User: The target is an OmpR/PhoB-type domain-containing protein from Enterococcus raffinosus: MKPLLILTKNLLVEQTIQARLQELGYEVFCSETFLRKLYQRLNIKEVKENFQGVILNGTITDREAESIISTLEQQIPCFRKLDRDPTEQEEENIRKIGFCGWISDSQSSDRLRESLSTQFTTLDHQKNSQVSSLLQTSEELQKKNLQVFLRKLTNREWKFFQKLMEANGAIVSRTEMCLYIWEKAPNHSYLAQLSVLVKRIKGKLKSVGIDEESLETIWGKGYRLLLENSKEEKY

The starting design is a 74-residue minibinder: SDELEEEEARLAFLIRVLARLGRRFVRRFARFVRRGFVLSDEFFRRFRRILRAYRRAIRSTAREYLEVRRRRAS

Co-folded model of the target and the binder:
Amino acid sequence: MKPLLILTKNLLVEQTIQARLQELGYEVFCSETFLRKLYQRLNIKEVKENFQGVILNGTITDREAESIISTLEQQIPCFRKLDRDPTEQEEENIRKIGFCGWISDSQSSDRLRESLSTQFTTLDHQKNSQVSSLLQTSEELQKKNLQVFLRKLTNREWKFFQKLMEANGAIVSRTEMCLYIWEKAPNHSYLAQLSVLVKRIKGKLKSVGIDEESLETIWGKGYRLLLENSKEEKY
Amino acid sequence: SDELEEEEARLAFLIRVLARLGRRFVRRFARFVRRGFVLSDEFFRRFRRILRAYRRAIRSTAREYLEVRRRRAS
Repeated sequence: MKPLLILTKNLLVEQTIQARLQELGYEVFCSETFLRKLYQRLNIKEVKENFQGVILNGTITDREAESIISTLEQQIPCFRKLDRDPTEQEEENIRKIGFCGWISDSQSSDRLRESLSTQFTTLDHQKNSQVSSLLQTSEELQKKNLQVFLRKLTNREWKFFQKLMEANGAIVSRTEMCLYIWEKAPNHSYLAQLSVLVKRIKGKLKSVGIDEESLETIWGKGYRLLLENSKEEKY
Repeated sequence: SDELEEEEARLAFLIRVLARLGRRFVRRFARFVRRGFVLSDEFFRRFRRILRAYRRAIRSTAREYLEVRRRRAS
């Protein structure tokens, strides 16, 4: 989880916004030193790699802000922090400088959250999304007729399926599969039979509403089964 | 008959698959707890509901398995 970076010439004026951002669930760093280093075109990589966004307050002029955003090559979202909500003209100027948005001291916590959520991720939101993904995938599998699917498999099909389940998401080579099913090295006939088995199992998955892409053919490598996997692949 | 033997083998396999999927689900959820995630009561209710569904499917399949075994032994 990457924090937000508040750049300022005066650390003392940032206590309120820092506290508000932390209450919203963001990790926040506030730094005068990073500001000075960026004016010198130093630490550019450190900022881009270690922070999800930058906030520039009124201690930094529009000209200075434009220079900083240019130095960061517009590869990191930058927000303008204001004392009060901008006019339409001020908002247009903020976008012209290269900011992706603004926040103000006069915004409610709900408005502040909405302004930041377009570009930034809170620590709790990211964690909740991962857990929710696991729960949703598992709930969907429970609704699908897994028991019905497994009972439709022929003896050879369920040996194939069992081998992939034992591999626990790892790729099983065609050679390994032939040795498991027929206890013999692959030949043209066995490889053709594997292709038929895959097609039939995929058809049976589809027939009960399970995504047939759960069984994957990995060209040049073999086969893989991904049931209950998150689409995000972080588990 | 051969039909009962095949049915017994498939029910045994189905039990093993359901058990494996259930254990994998528990391990993946527990990993979040070990990583220090603070989980809502709703997430724990959903977790328990999913776990109960696995347990029900396993018990139902086990009853069928034992019935087929009795018929084969008679």

Where do they meet?

Expert: The binder's two helices and connecting loop lie along a largely helical surface. Binder F25, F29, F32, F37, L39, F43 and I50 gather around target V131, L134 and L135, while the early part of helix 1 faces target L150, W158, F161 and M165. All structures and outcomes here are computed, not measured. Each variant is compared with the baseline, the best design up to that point.

User: What do A53L and A57L do together in helix 2?

Expert: Computed binding goes down sharply. A53 rests against target Q142 and A57 grazes Q147, but the variant has no reliable placement. Leucine may be too bulky beside these glutamines, though either substitution could be responsible.

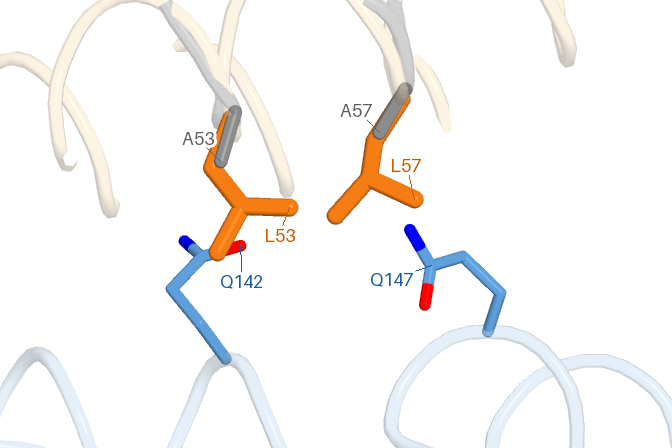
A53L and A57L overlaid on the baseline pose near target Q142 and Q147, with old side chains gray, new ones orange and target residues blue. These views use one predicted model apiece and draw its polar contacts as dashes; a bond that most other predictions lack is treated as absent in the text.

User: And R16E, in helix 1?

Expert: It is strongly disfavored by the calculation. R16 only brushes target Q162, yet the glutamate version fails to dock convincingly. Charge reversal may matter, but so faint a contact does not explain the loss.

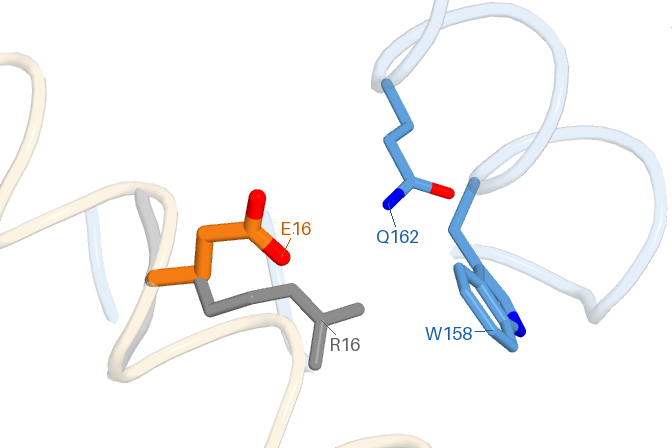
R16E overlaid on the baseline pose, with target W158 and Q162.

User: What about F13N, on the same helix?

Expert: It ranks far lower. F13 lies against target W158, F161 and Q162, and with asparagine the pose becomes uncertain. A small polar amide is probably a poor partner for those aromatic rings.

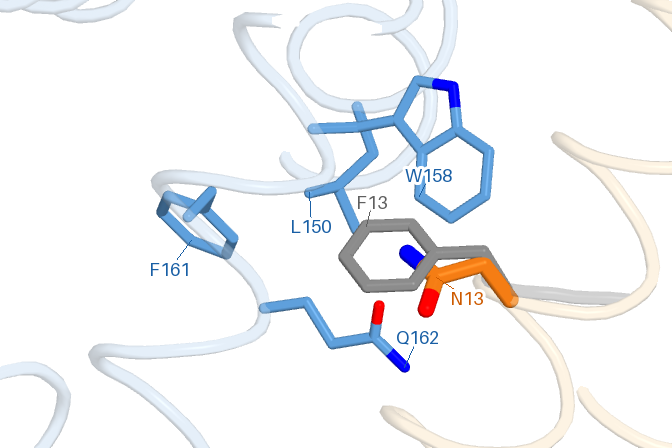
F13N overlaid on the baseline pose, with target W158, F161 and Q162.

User: How does I50H fare?

Expert: It is predicted to be very harmful. I50, in helix 2, nestles against target L135, S138 and E139, whereas the histidine variant has no dependable pose. A flat, polar ring presumably covers L135 less well than isoleucine.

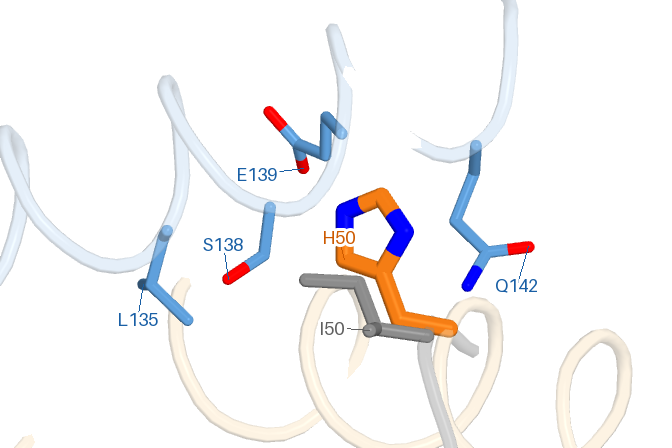
I50H overlaid on the baseline pose, with target L135, S138 and E139.

User: Suppose R20H in helix 1 comes with F37Y in the loop.

Expert: The pair is predicted to boost binding and becomes the baseline. H20 lacks the arginine's hydrogen bond to the target M165 backbone, but still touches M165 and adds N168. Y37 keeps target K127 and trades V131 for M1. Its hydroxyl may suit this polar edge, though neither substitution can be credited separately.

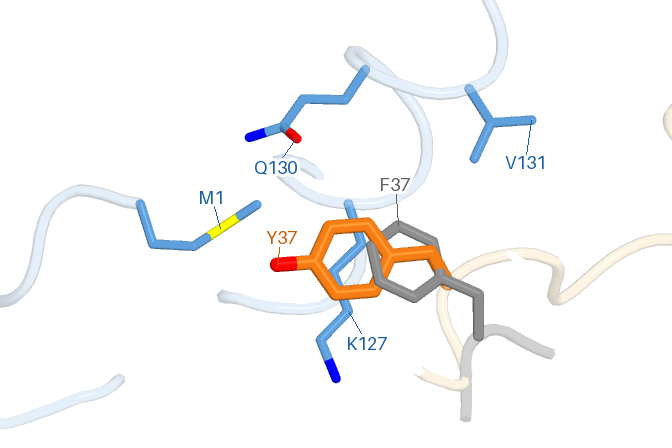
F37Y with target M1, K127, Q130 and V131.

User: What happens with R28E in helix 1?

Expert: Computed binding goes down. Both side chains touch target L134, but glutamate cannot donate the hydrogen bond that R28 gives the E228 backbone, and it brings negative charge toward an acidic stretch. A new hydrogen bond from binder R10 to the target T154 backbone evidently does not compensate.

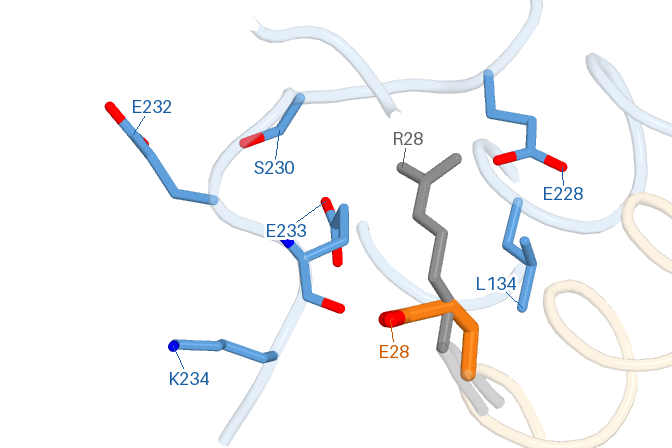
R28E with target L134, E228, E232 and E233.

User: And F32L with R46E?

Expert: This variant ranks much lower, with no trustworthy pose. F32 covers target Q130, V131 and L134, while R46, in helix 2, leans on L135 and forms a salt bridge with E139. Leucine offers less surface and glutamate could repel E139, so either may contribute.

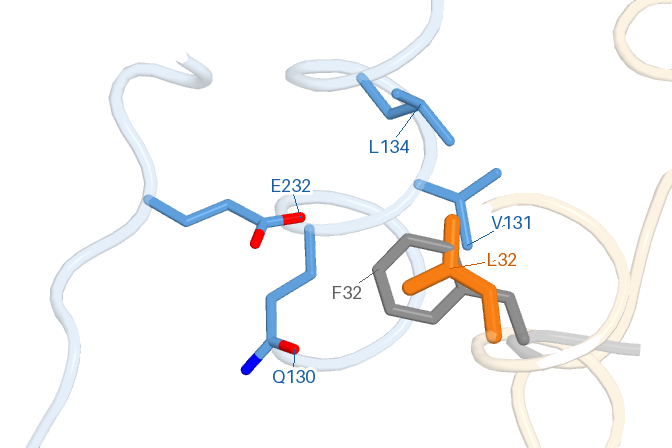
F32L overlaid on the baseline pose, with target Q130, V131 and L134.

User: What about H20R with R46A?

Expert: The calculation strongly disfavors them. H20 touches target M165 and N168, and R46 holds L135 and E139, but the variant's placement is unreliable. Since the starting design docks with R20, losing the R46 salt bridge is the likelier cause.

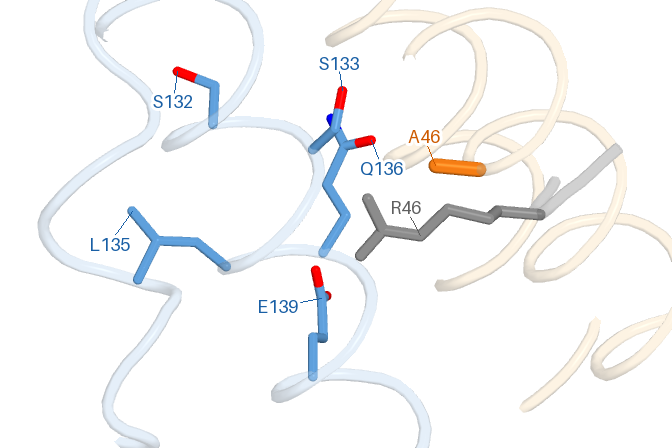
R46A with target L135, Q136 and E139.

User: How about L18Y in helix 1?

Expert: It is predicted to be helpful and joins the baseline. L18 hardly reaches target Q147, whereas Y18 settles against L146, so the longer ring plausibly covers extra hydrophobic surface. Binder F13 also gains contact with target L150 and binder R10 hydrogen-bonds to that residue's backbone, while binder L21 loses target E228.

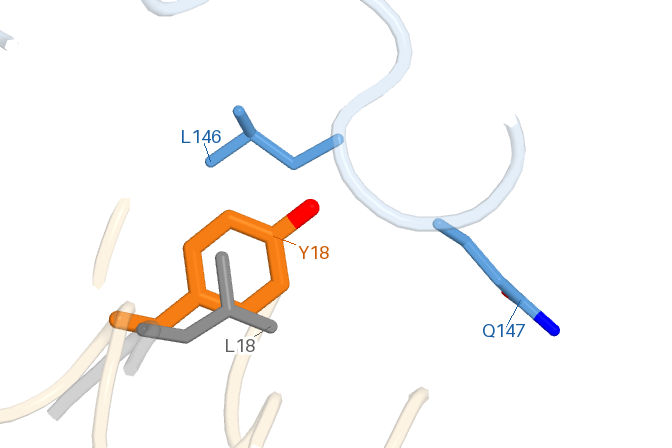
L18Y with target L146 and Q147.

User: What does F13M do?

Expert: It is predicted to diminish binding. F13 now spans target L150, W158, F161 and Q162, but M13 retains only W158. Being hydrophobic seems insufficient here, and shape probably matters too.

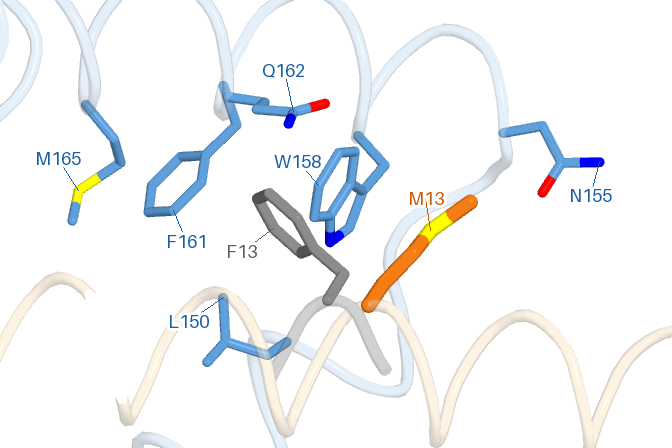
F13M with target L150, W158, F161 and Q162.

User: And H20R with R46A, now that Y18 is present?

Expert: Computed binding again drops steeply, and no convincing pose emerges. The baseline still has H20 against target M165 and N168, and R46 against L135 and E139. Y18 apparently cannot offset their replacement.

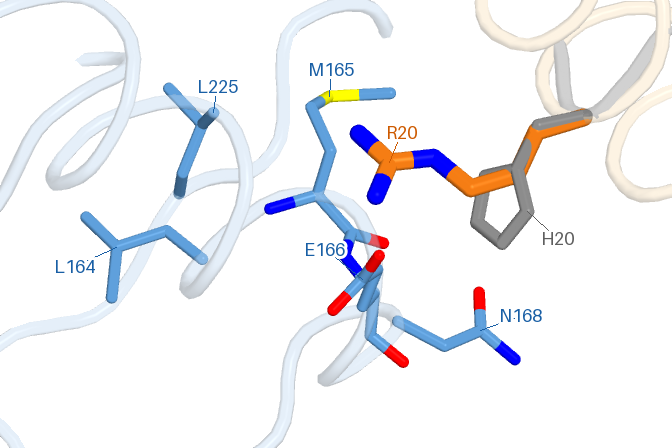
H20R overlaid on the baseline pose, with target M165, E166 and N168.

User: What about R24E in helix 1 with Y54L in helix 2?

Expert: Together they are predicted to be very harmful. R24 skims target N168 and L226, and Y54 rests on Q142, while the variant has no settled position. Glutamate near target E228, or loss of the tyrosine ring, could account for that.

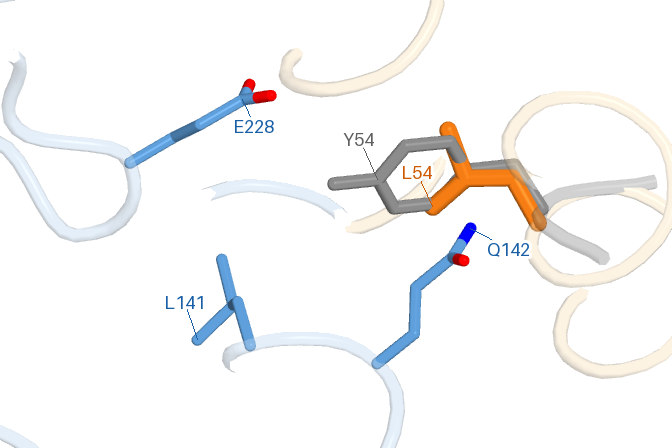
Y54L overlaid on the baseline pose, with target L141, Q142 and E228.

User: How do F13L and E64V compare with the baseline?

Expert: They rank lower. Like methionine, L13 keeps W158 but loses target L150, F161 and Q162. E64, in helix 2, hydrogen-bonds to target Q147 and forms a salt bridge with R151, whereas V64 makes no lasting contact. Both losses could matter.

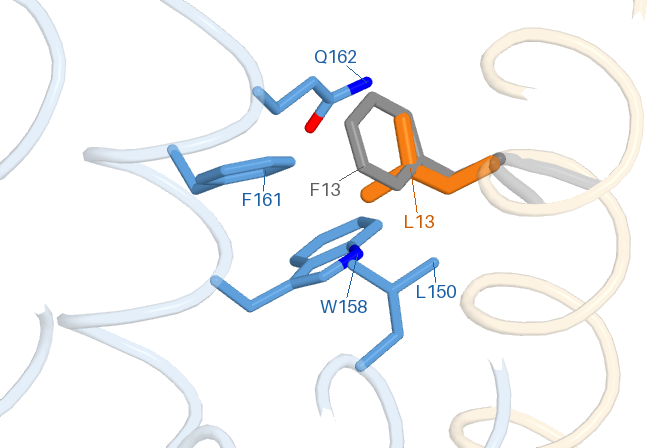
F13L with target L150, W158, F161 and Q162, the old binder overlaid on the new pose.

User: And V17A with F25S, both in helix 1?

Expert: The pair is heavily disfavored by the calculation, leaving the pose in doubt. V17 touches target M165, and F25 covers L134, L135 and S138. Both replacements are smaller, so they probably uncover hydrophobic surface in separate parts of the site.

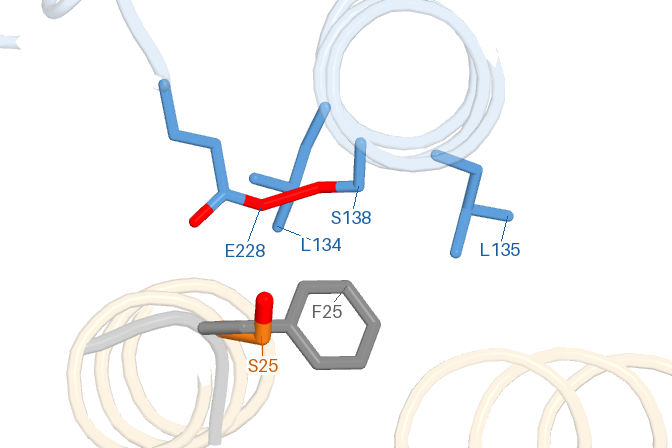
F25S overlaid on the baseline pose, with target L134, L135 and S138.

User: What about R16N with R24Y?

Expert: Computed binding falls a long way, and docking becomes unreliable. R16 just grazes target Q162, as R24 does N168 and L226, so the contacts explain little. Both substitutions remove positive charge, which may matter near the target's glutamates.

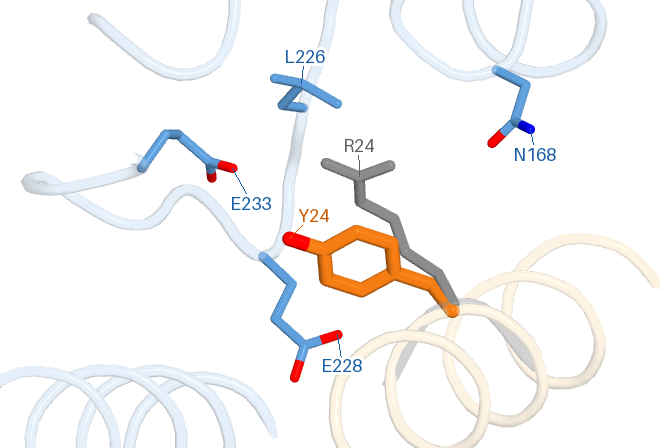
R24Y overlaid on the baseline pose, with target N168, L226, E228 and E233.

User: What does R28E do on this baseline?

Expert: It is predicted to diminish binding greatly. E28 keeps target L134 but loses the hydrogen bond to the E228 backbone and a salt bridge that R28 now makes with E233. That extra pairing may be why the penalty is larger than before.

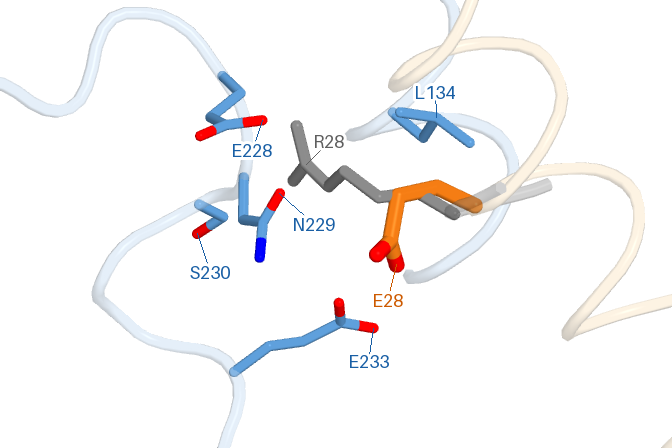
R28E with target L134, E228 and E233.

User: And V17K with R49N?

Expert: They rank far lower, and the binder cannot be placed with confidence. V17 sits against target M165, while R49, in helix 2, only brushes E139. A charged lysine in hydrophobic surroundings seems the likelier problem, though it is not isolated.

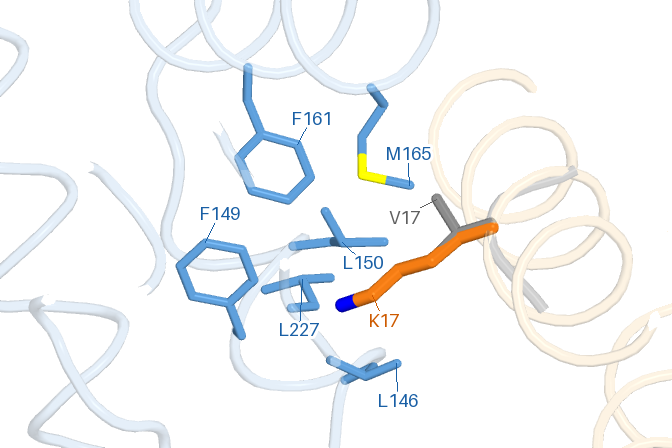
V17K overlaid on the baseline pose, with target L150, F161, M165 and L227.

User: What about F13V with H20R?

Expert: Computed binding goes up, making this the baseline. V13 gives up target L150 and Q162 but keeps W158 and F161 and adds M165. R20 retains M165 and N168, hydrogen-bonds to the M165 backbone and to N168, and reaches L227 and E228.

Elsewhere, binder A9 leaves target W158. Binder R10 loses its hydrogen bonds to the L150 and L153 backbones and lies against L150 and R151, despite the like charge. Compact valine may let the helix settle differently, or arginine may supply the gain. Either way, the result adds to the suspicion that R46A caused the earlier H20R losses.

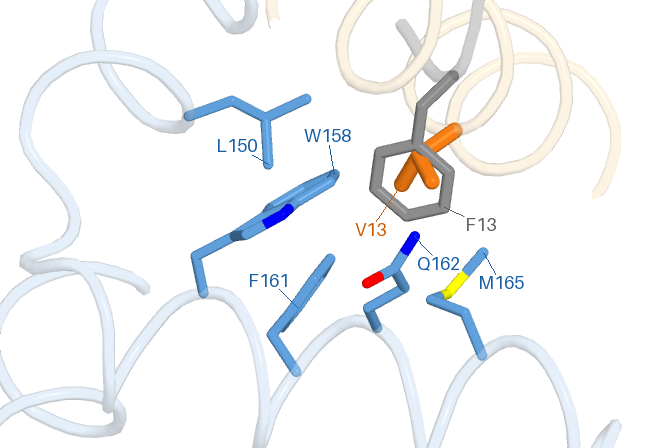
F13V with target W158, F161 and M165.

User: Which design is best overall?

Expert: That one, which ranks far higher than the start and has a confidently predicted interface. It carries F13V, L18Y and F37Y, with position 20 back to arginine: SDELEEEEARLAVLIRVYARLGRRFVRRFARFVRRGYVLSDEFFRRFRRILRAYRRAIRSTAREYLEVRRRRAS

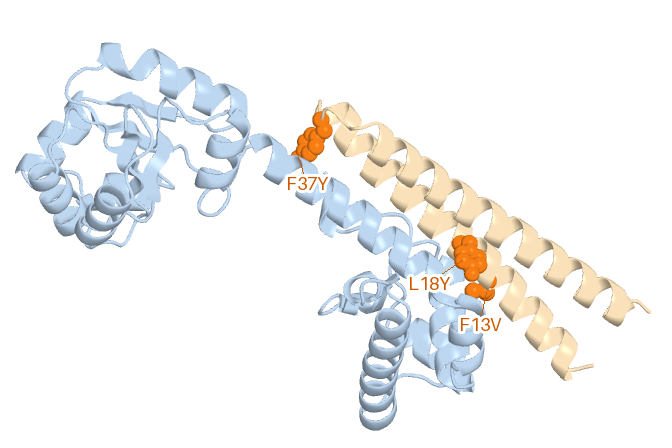
The whole final complex, with the target pale blue, the binder pale orange and side chains that differ from the start as orange spheres.

User: What does this target want from a binder?

Expert: The predictions favor hydrophobic cover over two patches. Binder F25, F29, F32, L39, F43 and I50 surround target V131, L134 and L135, with Y37 at the edge. Binder V13, L14, V17, Y18 and L21 cover target L146, L150, W158, F161, M165 and L227. Position 18 prefers tyrosine to leucine. Position 13 accommodates phenylalanine, or valine alongside R20, while variants with asparagine, methionine or leucine rank lower.

Around these patches, the predictions favor complementary polar groups. Binder R28 pairs with target E233, R46 with E139, and R23 and R27 with E228. Binder R16, R20 and R24 hydrogen-bond to the target backbone, and E7 and E64 to target Q147.

The clearest things to avoid are glutamate at binder positions 16 and 28, asparagine at 13 and histidine at 50. On evidence from paired substitutions only, the calculation also favors keeping V17, R24, F25, F32, R46, Y54 and E64, and leaving positions 53 and 57 small.